# Side-chain swaps in a minibinder against a Micromonosporaceae recombinase

The target is a tyrosine-type recombinase/integrase from Micromonosporaceae. Its site is a mostly helical surface rich in aspartate and glutamate.

Target sequence: MALLDLTKLTNDLSSTWAGYLRDWDRTLRAGSYPETTRYNYLLAAAQLARYLAEHSPCPDAADAAEDPTEVTRGHAEAFQAWMIETRSASTALNKHKGLQQFFKWLLAEEDIDRSPMDRVRQPKTPQKLIPIMRDEDTKKLLHACKGKTFPHLRDERHPPVLQHGSAAVGGRQPAAR

Starting binder, 69 residues: SDAEDFAAFDRTLEEAKAEASKVDDPGKRTRTFFRGFSKFFAKYRDSSVLPQLRRNHDRALADFQRAMQ

Co-folded model of the target and the binder:
């Protein structure tokens, strides 16, 4: 079963979004992008479209939910913030990179004059340190970061742990991913 | 009303066909046809006949593509 099923990926999007993503996939295939890269890129764009249709609080998101050329920087920033809050900064960075590629393609197709991603900052991801250096936190059940901590990922941590989801953190974060 | 929504769809369809017919590249022509409806569907997103309007749009695209061959 193939990883990338474009019909499934786009079946709840507008015809305009679905058409653009189909054409983008064709361009990516012609550029020899591997299936996993194409899937991640197309998924990022589809997730933006779904966010605009279902989760954006702003009424003017309806135009962007129907048409990717109506996406603004504000729409992209709101999606990025929403992904950071509901998933993680690392996930949001992955989506940011995919959206940069999508809107770069739209710019090359001359369907937009400027990418809405041009001045969207990449999410800062936590600096990874060796957690043992701060071991008081790793020994306590203190919540750690957004979505990961390190020592409890392994086995059945008799100290019960924490983590993420990677772990990370606690348990109260409903990171549906 | 439902009748008003279908009438707005028909006007939008004629405009979308006219604009897309001016485009020579088939890929850009199809995208121009889709974009001719994007404002319509954003405006009529709560219409009681939206599923029918979206099905009519799919059929109209297929008809347009055949006519442009």
């Amino acid at each position: 079963m193939a990883l990338l099923d474009l019909t499934k990926l786009t079946n709840d999007l507008s015809s305009t979004w679905a058409g653009y993503l189909r054409d983008w996939d064709r361009t990516l295939r012609a550029g020899s992008y591997p299936e996993t890269t194409r899937y991640n890129y197309l998924l990022a764009a589809a997730q933006l479209a779904r966010y605009l249709a279902e989760h954006s609080p702003c009424p003017d998101a309806a135009d962007a939910a129907e048409d990717p050329t109506e996406v603004t920087r504000g729409h992209a920033e709101a999606f990025q913030a929403w992904m950071i809050e509901t998933r993680s900064a690392s996930t949001a960075l992955n989506k940011h990179k995919g959206l940069q590629q999508f809107f770069k393609w739209l710019l090359a197709e001359e369907d937009i004059d400027r990418s809405p991603m041009d001045r969207v900052r990449q999410p800062k991801t936590p600096q990874k340190l060796i957690p043992i250096m701060r071991d008081e936190d790793t020994k306590k059940l203190l919540h750690a970061c957004k979505g990961k901590t390190f020592p409890h990922l392994r086995d059945e941590r008799h100290p019960p742990v924490l983590q993420h989801g990677s772990a990370a953190v606690g348990g109260r974060q409903p990171a549906a991913r | 009303s439902d009748a008003e929504d279908f009438a707005a769809f028909d006007r939008t369809l004629e405009e979308a066909k006219a604009e897309a017919s001016k485009v020579d590249d088939p890929g850009k022509r199809t995208r121009t046809f889709f974009r001719g409806f994007s404002k319509f569907f954003a405006k009529y997103r709560d219409s009681s006949v939206l599923p029918q309007l979206r099905r009519n749009h799919d059929r109209a695209l297929a008809d347009f593509q055949r006519a442009m061959q």

All structures and outcomes are computed, and none is measured. Each candidate is made from, and compared with, the best design so far, called the incumbent.

## Val49 to Arg and Arg54 to Lys

In binder helix 3, Val49 has no stable target contact, while Arg54 forms a salt bridge with target Glu66. Due to these swaps, the predicted interaction is reinforced, and both are kept. Neither new residue contacts the target steadily, so the contacts do not explain the gain.

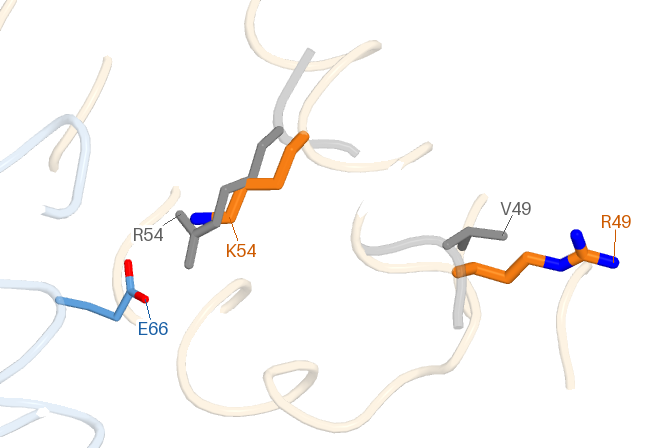
Val49 to Arg and Arg54 to Lys with target Glu66, showing old side chains in gray, new ones in orange and target residues in blue. Each close-up shows one of several predicted models, with close polar atoms joined by dashes; the discussion ignores those that don't recur across predictions.

## Arg35 to Glu and Phe41 to Leu

In binder helix 2, Arg35 pairs with target Asp67, lies against Tyr20 and Thr69, and hydrogen-bonds to the latter. Binder Phe41 rests on target Glu66. As for these swaps, the binder is predicted to end up binding far worse. No reliable pose emerges, possibly because Glu35 is repelled by target Asp67.

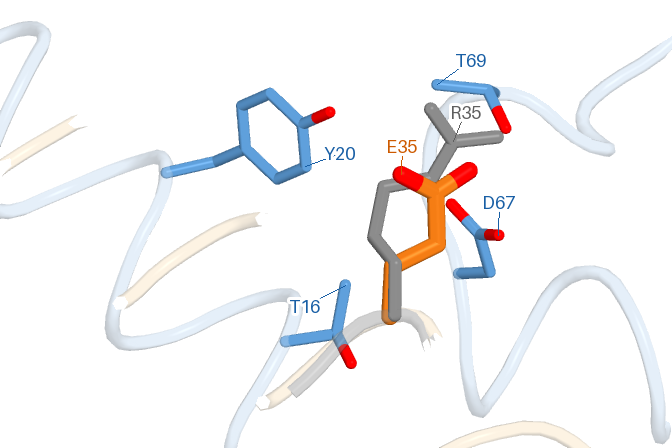
Arg35 to Glu, overlaid on the earlier pose, with target Tyr20, Asp67 and Thr69.

## Arg35 to Gln

The same arginine, partner of target Asp67, becomes a neutral amide. Swapped into the incumbent, glutamine impairs modelled binding. It hydrogen-bonds to target Tyr20, Asp67 and Thr69 and touches Thr16, suggesting that neutral contacts cannot replace the charge pair.

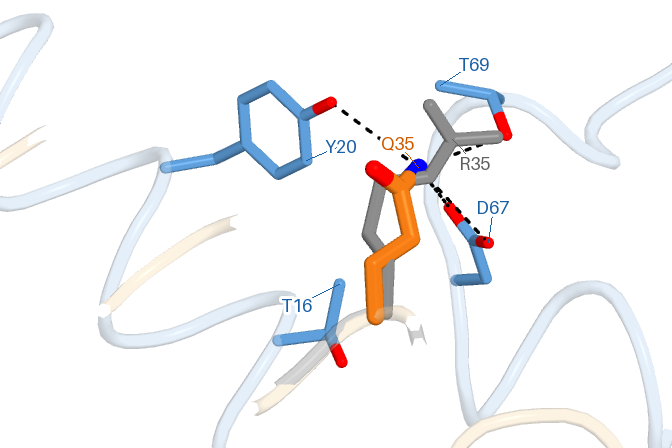
Arg35 to Gln with target Thr16, Tyr20, Asp67 and Thr69.

## Arg31 to Asn and Phe34 to Ser

In helix 2, binder Arg31 lies against target Tyr20 and forms salt bridges with Asp23, Glu109 and Asp111. Binder Phe34 covers target Ser15, Thr16 and Gly19, its backbone hydrogen-bonding to Thr16. The pair of swaps appears to impair predicted binding.

Asn31 touches target Gly19 and hydrogen-bonds to Asp23, while Ser34 retains the Ser15 and Thr16 contacts. Binder Lys54 gains a bridge to target Glu66, which seemingly cannot offset the lost charge, the lost bulk, or both.

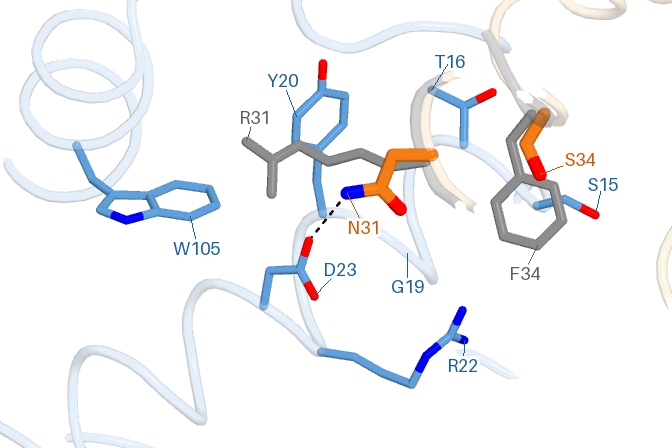
Arg31 to Asn and Phe34 to Ser with target Ser15, Thr16, Gly19, Tyr20 and Asp23.

## Thr30 to Val and Phe34 to Pro

Binder Thr30 grazes target Arg22, one helical turn from where binder Phe34 covers target Ser15 and Thr16. Due to these swaps, the computed interaction is severely undermined. Val30 has no lasting contact, and Pro34 keeps most of the old ones. Proline may strain helix 2, although its effect is not isolated.

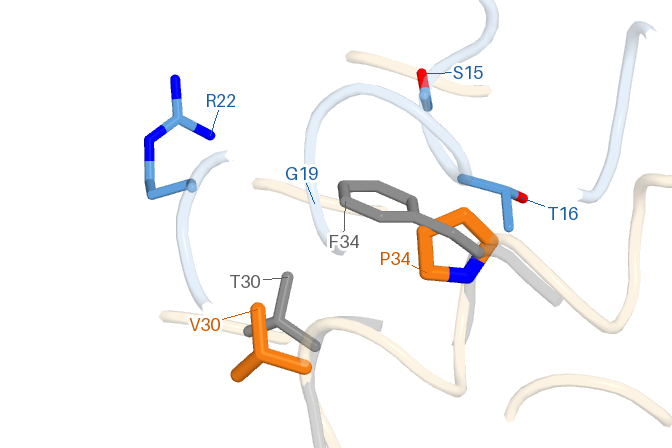
Thr30 to Val and Phe34 to Pro with target Ser15, Thr16, Gly19 and Arg22.

## Arg35 to Glu

This candidate reverses the charge facing target Asp67 while retaining binder Phe41. As for this single swap, the binder ends up with far worse predicted binding. Again no dependable pose is found. The reversal alone is thus sufficient, and repulsion would explain why glutamate fares worse than glutamine.

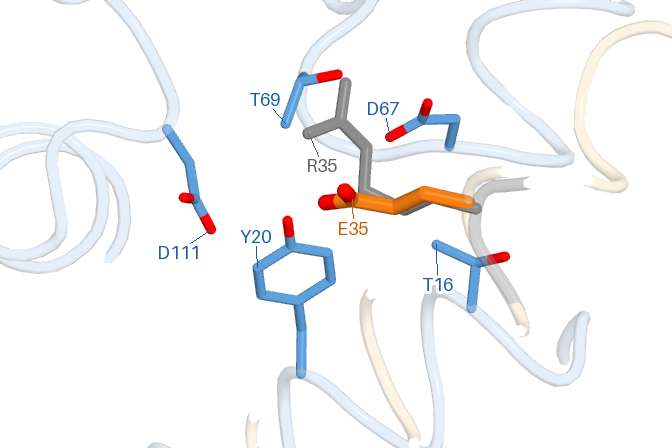
Arg35 to Glu, overlaid on the earlier pose, with target Tyr20, Asp67, Thr69 and Asp111.

## Gly27 to Ser

Gly27, in binder helix 2, only brushes target Asp23. Swapped into the incumbent, serine boosts predicted binding and is carried forward. It hydrogen-bonds to target Asp23 and Arg26. A small hydroxyl that can both donate and accept such bonds probably suits this charged patch.

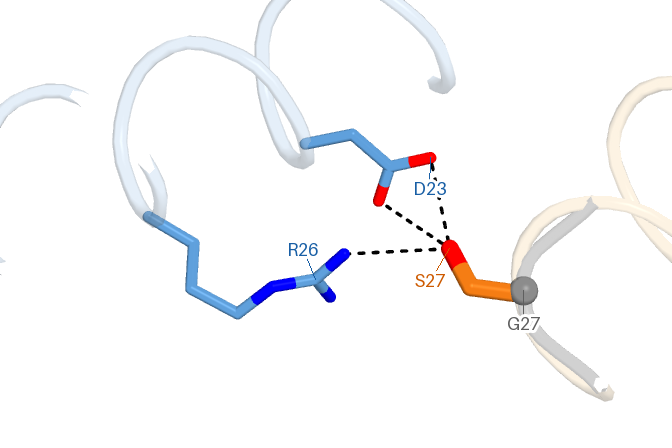
Gly27 to Ser, with the old binder overlaid on the new pose, beside target Asp23 and Arg26.

## Leu50 to Ile

Leu50, in binder helix 3, has no persistent target contact. The swap appears to have essentially no effect on computed binding, and the incumbent stays. Ile50 also lacks a partner, although binder Ala42 now touches target Glu66. The two isomers presumably fill the space similarly.

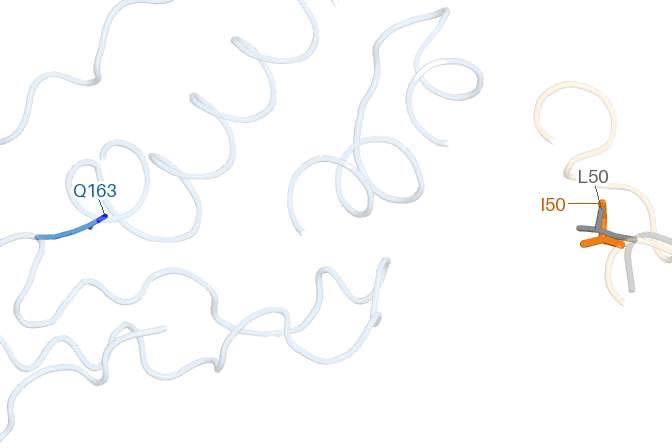
Leu50 to Ile with target Gln163.

## Arg45 to Leu and Asp58 to Asn

Arg45, in a binder loop, leans on target Ala62, while binder Asp58 in helix 3 has no regular target partner. Due to these swaps, the predicted interaction is greatly undermined. Leu45 still meets Ala62 and Asn58 gains nothing, so the contacts leave the loss unexplained.

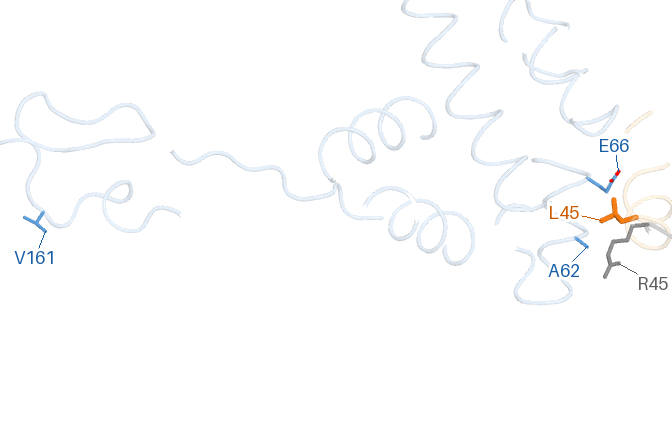
Arg45 to Leu with target Ala62, Glu66 and Val161.

## Phe34 to Ile and Lys54 to Met

Binder Phe34 sits on target Ser15 and Thr16, whereas binder Lys54 has no stable contact. As for this pair, the binder is expected to end up binding far worse. The pose shifts, Ile34 loses the backbone hydrogen bond to target Thr16, and Met54 reaches target Gly171 and Arg172. Either β-branching at 34 or the new methionine contacts might displace the binder.

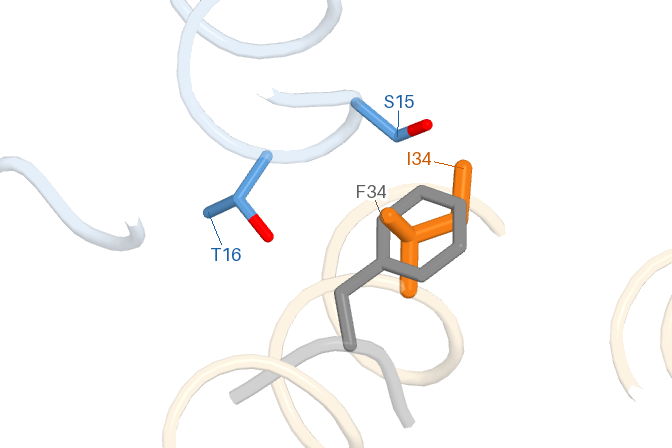
Phe34 to Ile with target Ser15 and Thr16.

## Arg31 to Ala and Phe34 to Arg

Binder Arg31 bridges target Asp23, Glu109 and Asp111, and binder Phe34 covers target Ser15 and Thr16. Swapped into the incumbent, the two changes sharply impair modelled binding. The binder finds no trustworthy placement, which suggests that an arginine one turn along cannot stand in for Arg31.

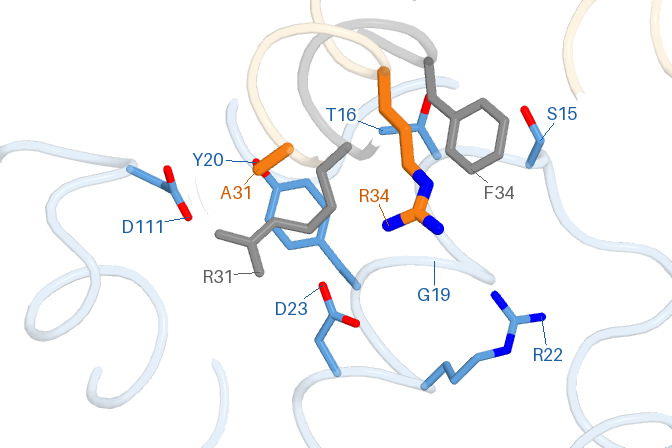
Arg31 to Ala and Phe34 to Arg with target Ser15, Thr16, Tyr20, Asp23 and Asp111.

## Arg31 to Gln and Phe34 to Leu

An amide replaces the arginine facing the target's acidic cluster, and an aliphatic chain replaces the ring over target Ser15 and Thr16. The combination appears to impair predicted binding severely. Leu34 preserves the old contacts. Gln31 still meets target Tyr20 and hydrogen-bonds to Asp23 but forms no salt bridges, a likely cost even though binder Lys28 picks up target Asp111.

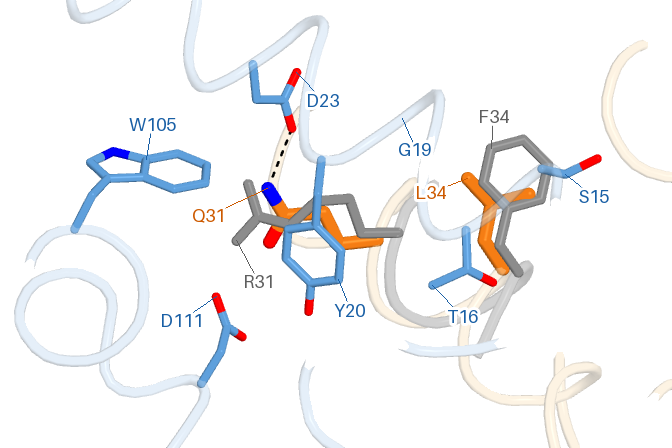
Arg31 to Gln and Phe34 to Leu with target Ser15, Thr16, Tyr20, Asp23 and Asp111.

## Leu50 to Tyr

Binder Leu50, which lacks a steady target partner, becomes a larger aromatic residue. Due to this swap, the modelled interaction is strongly undermined. Tyr50 skims target Glu66, and binder Arg45 loses its contact with target Ala62. Since isoleucine is tolerated, the ring may be crowding its surroundings.

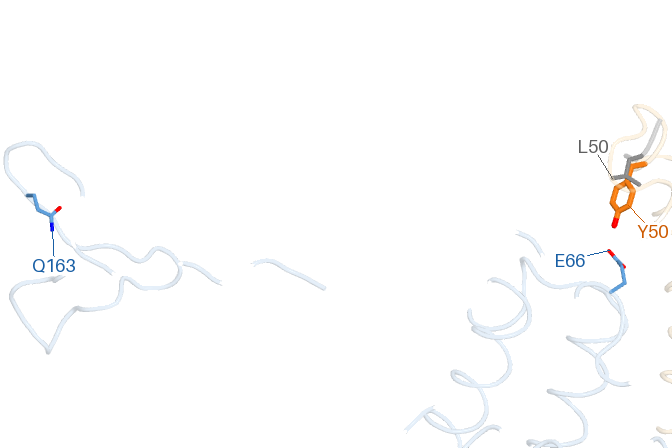
Leu50 to Tyr with target Glu66 and Gln163.

## Phe34 to Leu

Binder Phe34, over target Ser15 and Thr16, now changes alone. As for this swap, the binder is predicted to end up binding about as well as before, and the incumbent keeps Phe34. Leucine retains the packing and the backbone hydrogen bond, so aromaticity seems dispensable. This points to Arg31 to Gln as the source of the loss when the two are combined.

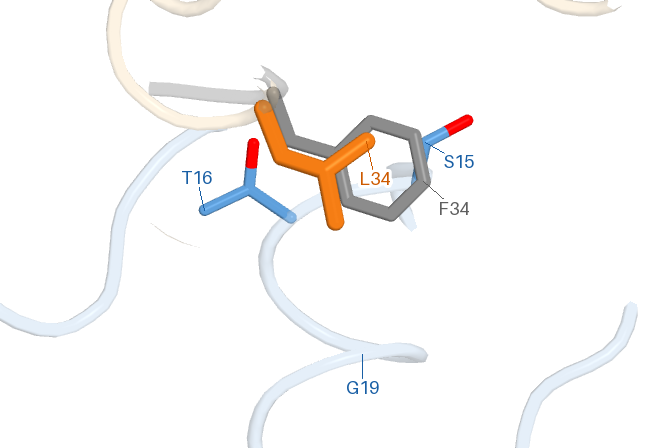
Phe34 to Leu with target Ser15, Thr16 and Gly19.

## Ser38 to Ala and Gln52 to Glu

Ser38, in binder helix 2, nestles against target Glu66 and Asp67 and hydrogen-bonds to Thr16 and the Glu66 backbone. Binder Gln52, in helix 3, has no lasting contact. Swapped into the incumbent, the pair boosts predicted binding, and both are kept.

Ala38 keeps the packing without the hydrogen bonds, and Glu52 remains unengaged. Binder Arg35 gains packing against target Thr16 and Asp67, and binder Ala42 against target Glu66, while binder Ser27 loses its bond to target Arg26. Alanine may stabilize helix 2 or seat it more snugly, but neither swap is tested alone.

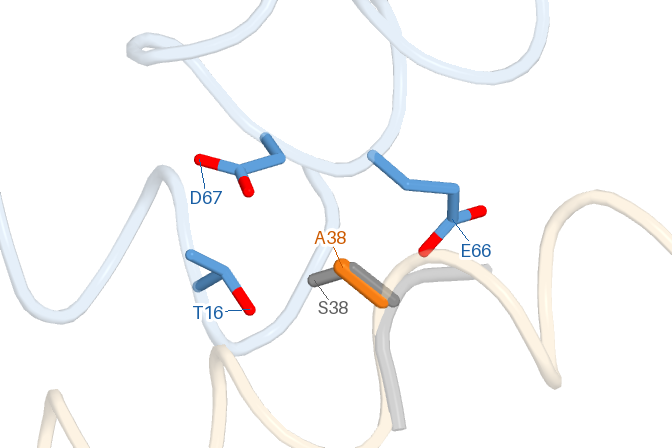
Ser38 to Ala with target Thr16, Glu66 and Asp67.

## The final design

The best design combines Gly27 to Ser, Ser38 to Ala, Val49 to Arg, Gln52 to Glu and Arg54 to Lys. It is predicted to bind far better than the start, with a confidently modelled interface.

Final sequence: SDAEDFAAFDRTLEEAKAEASKVDDPSKRTRTFFRGFAKFFAKYRDSSRLPELKRNHDRALADFQRAMQ

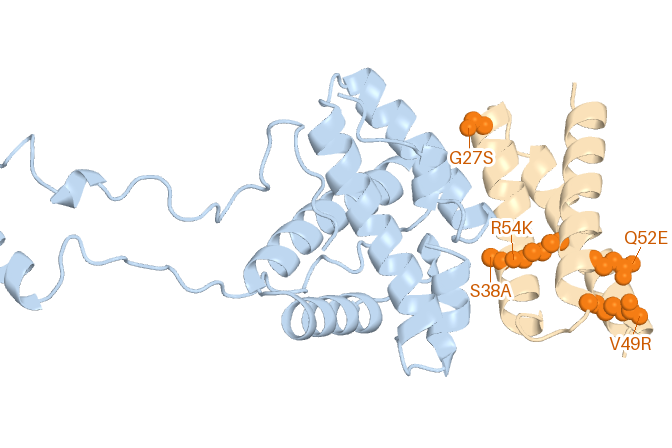
The final complex, with the target in pale blue, the binder in pale orange and side chains that differ from the start as orange spheres.

## What the target wants from a binder

The predictions favor a helix that presents positive charge to the acidic site. Binder Arg31 engages target Asp23, Glu109 and Asp111, and binder Arg35 engages target Asp67 and Thr69. Binder Lys39 pairs with target Glu70, though it is never varied.

Around these charges, the models favor a small hydrogen-bonding residue at binder position 27, facing target Asp23, and phenylalanine or leucine at 34, over target Ser15 and Thr16. Alanine fits at 38, although its benefit is seen only alongside Glu52. Leucine or isoleucine suits position 50.

The predictions argue against neutralizing Arg31 or Arg35, reversing the charge at 35, or placing tyrosine at 50. Serine, proline, isoleucine and arginine at 34 also warrant caution, as does replacing Arg45 and Asp58, but that evidence comes only from paired swaps.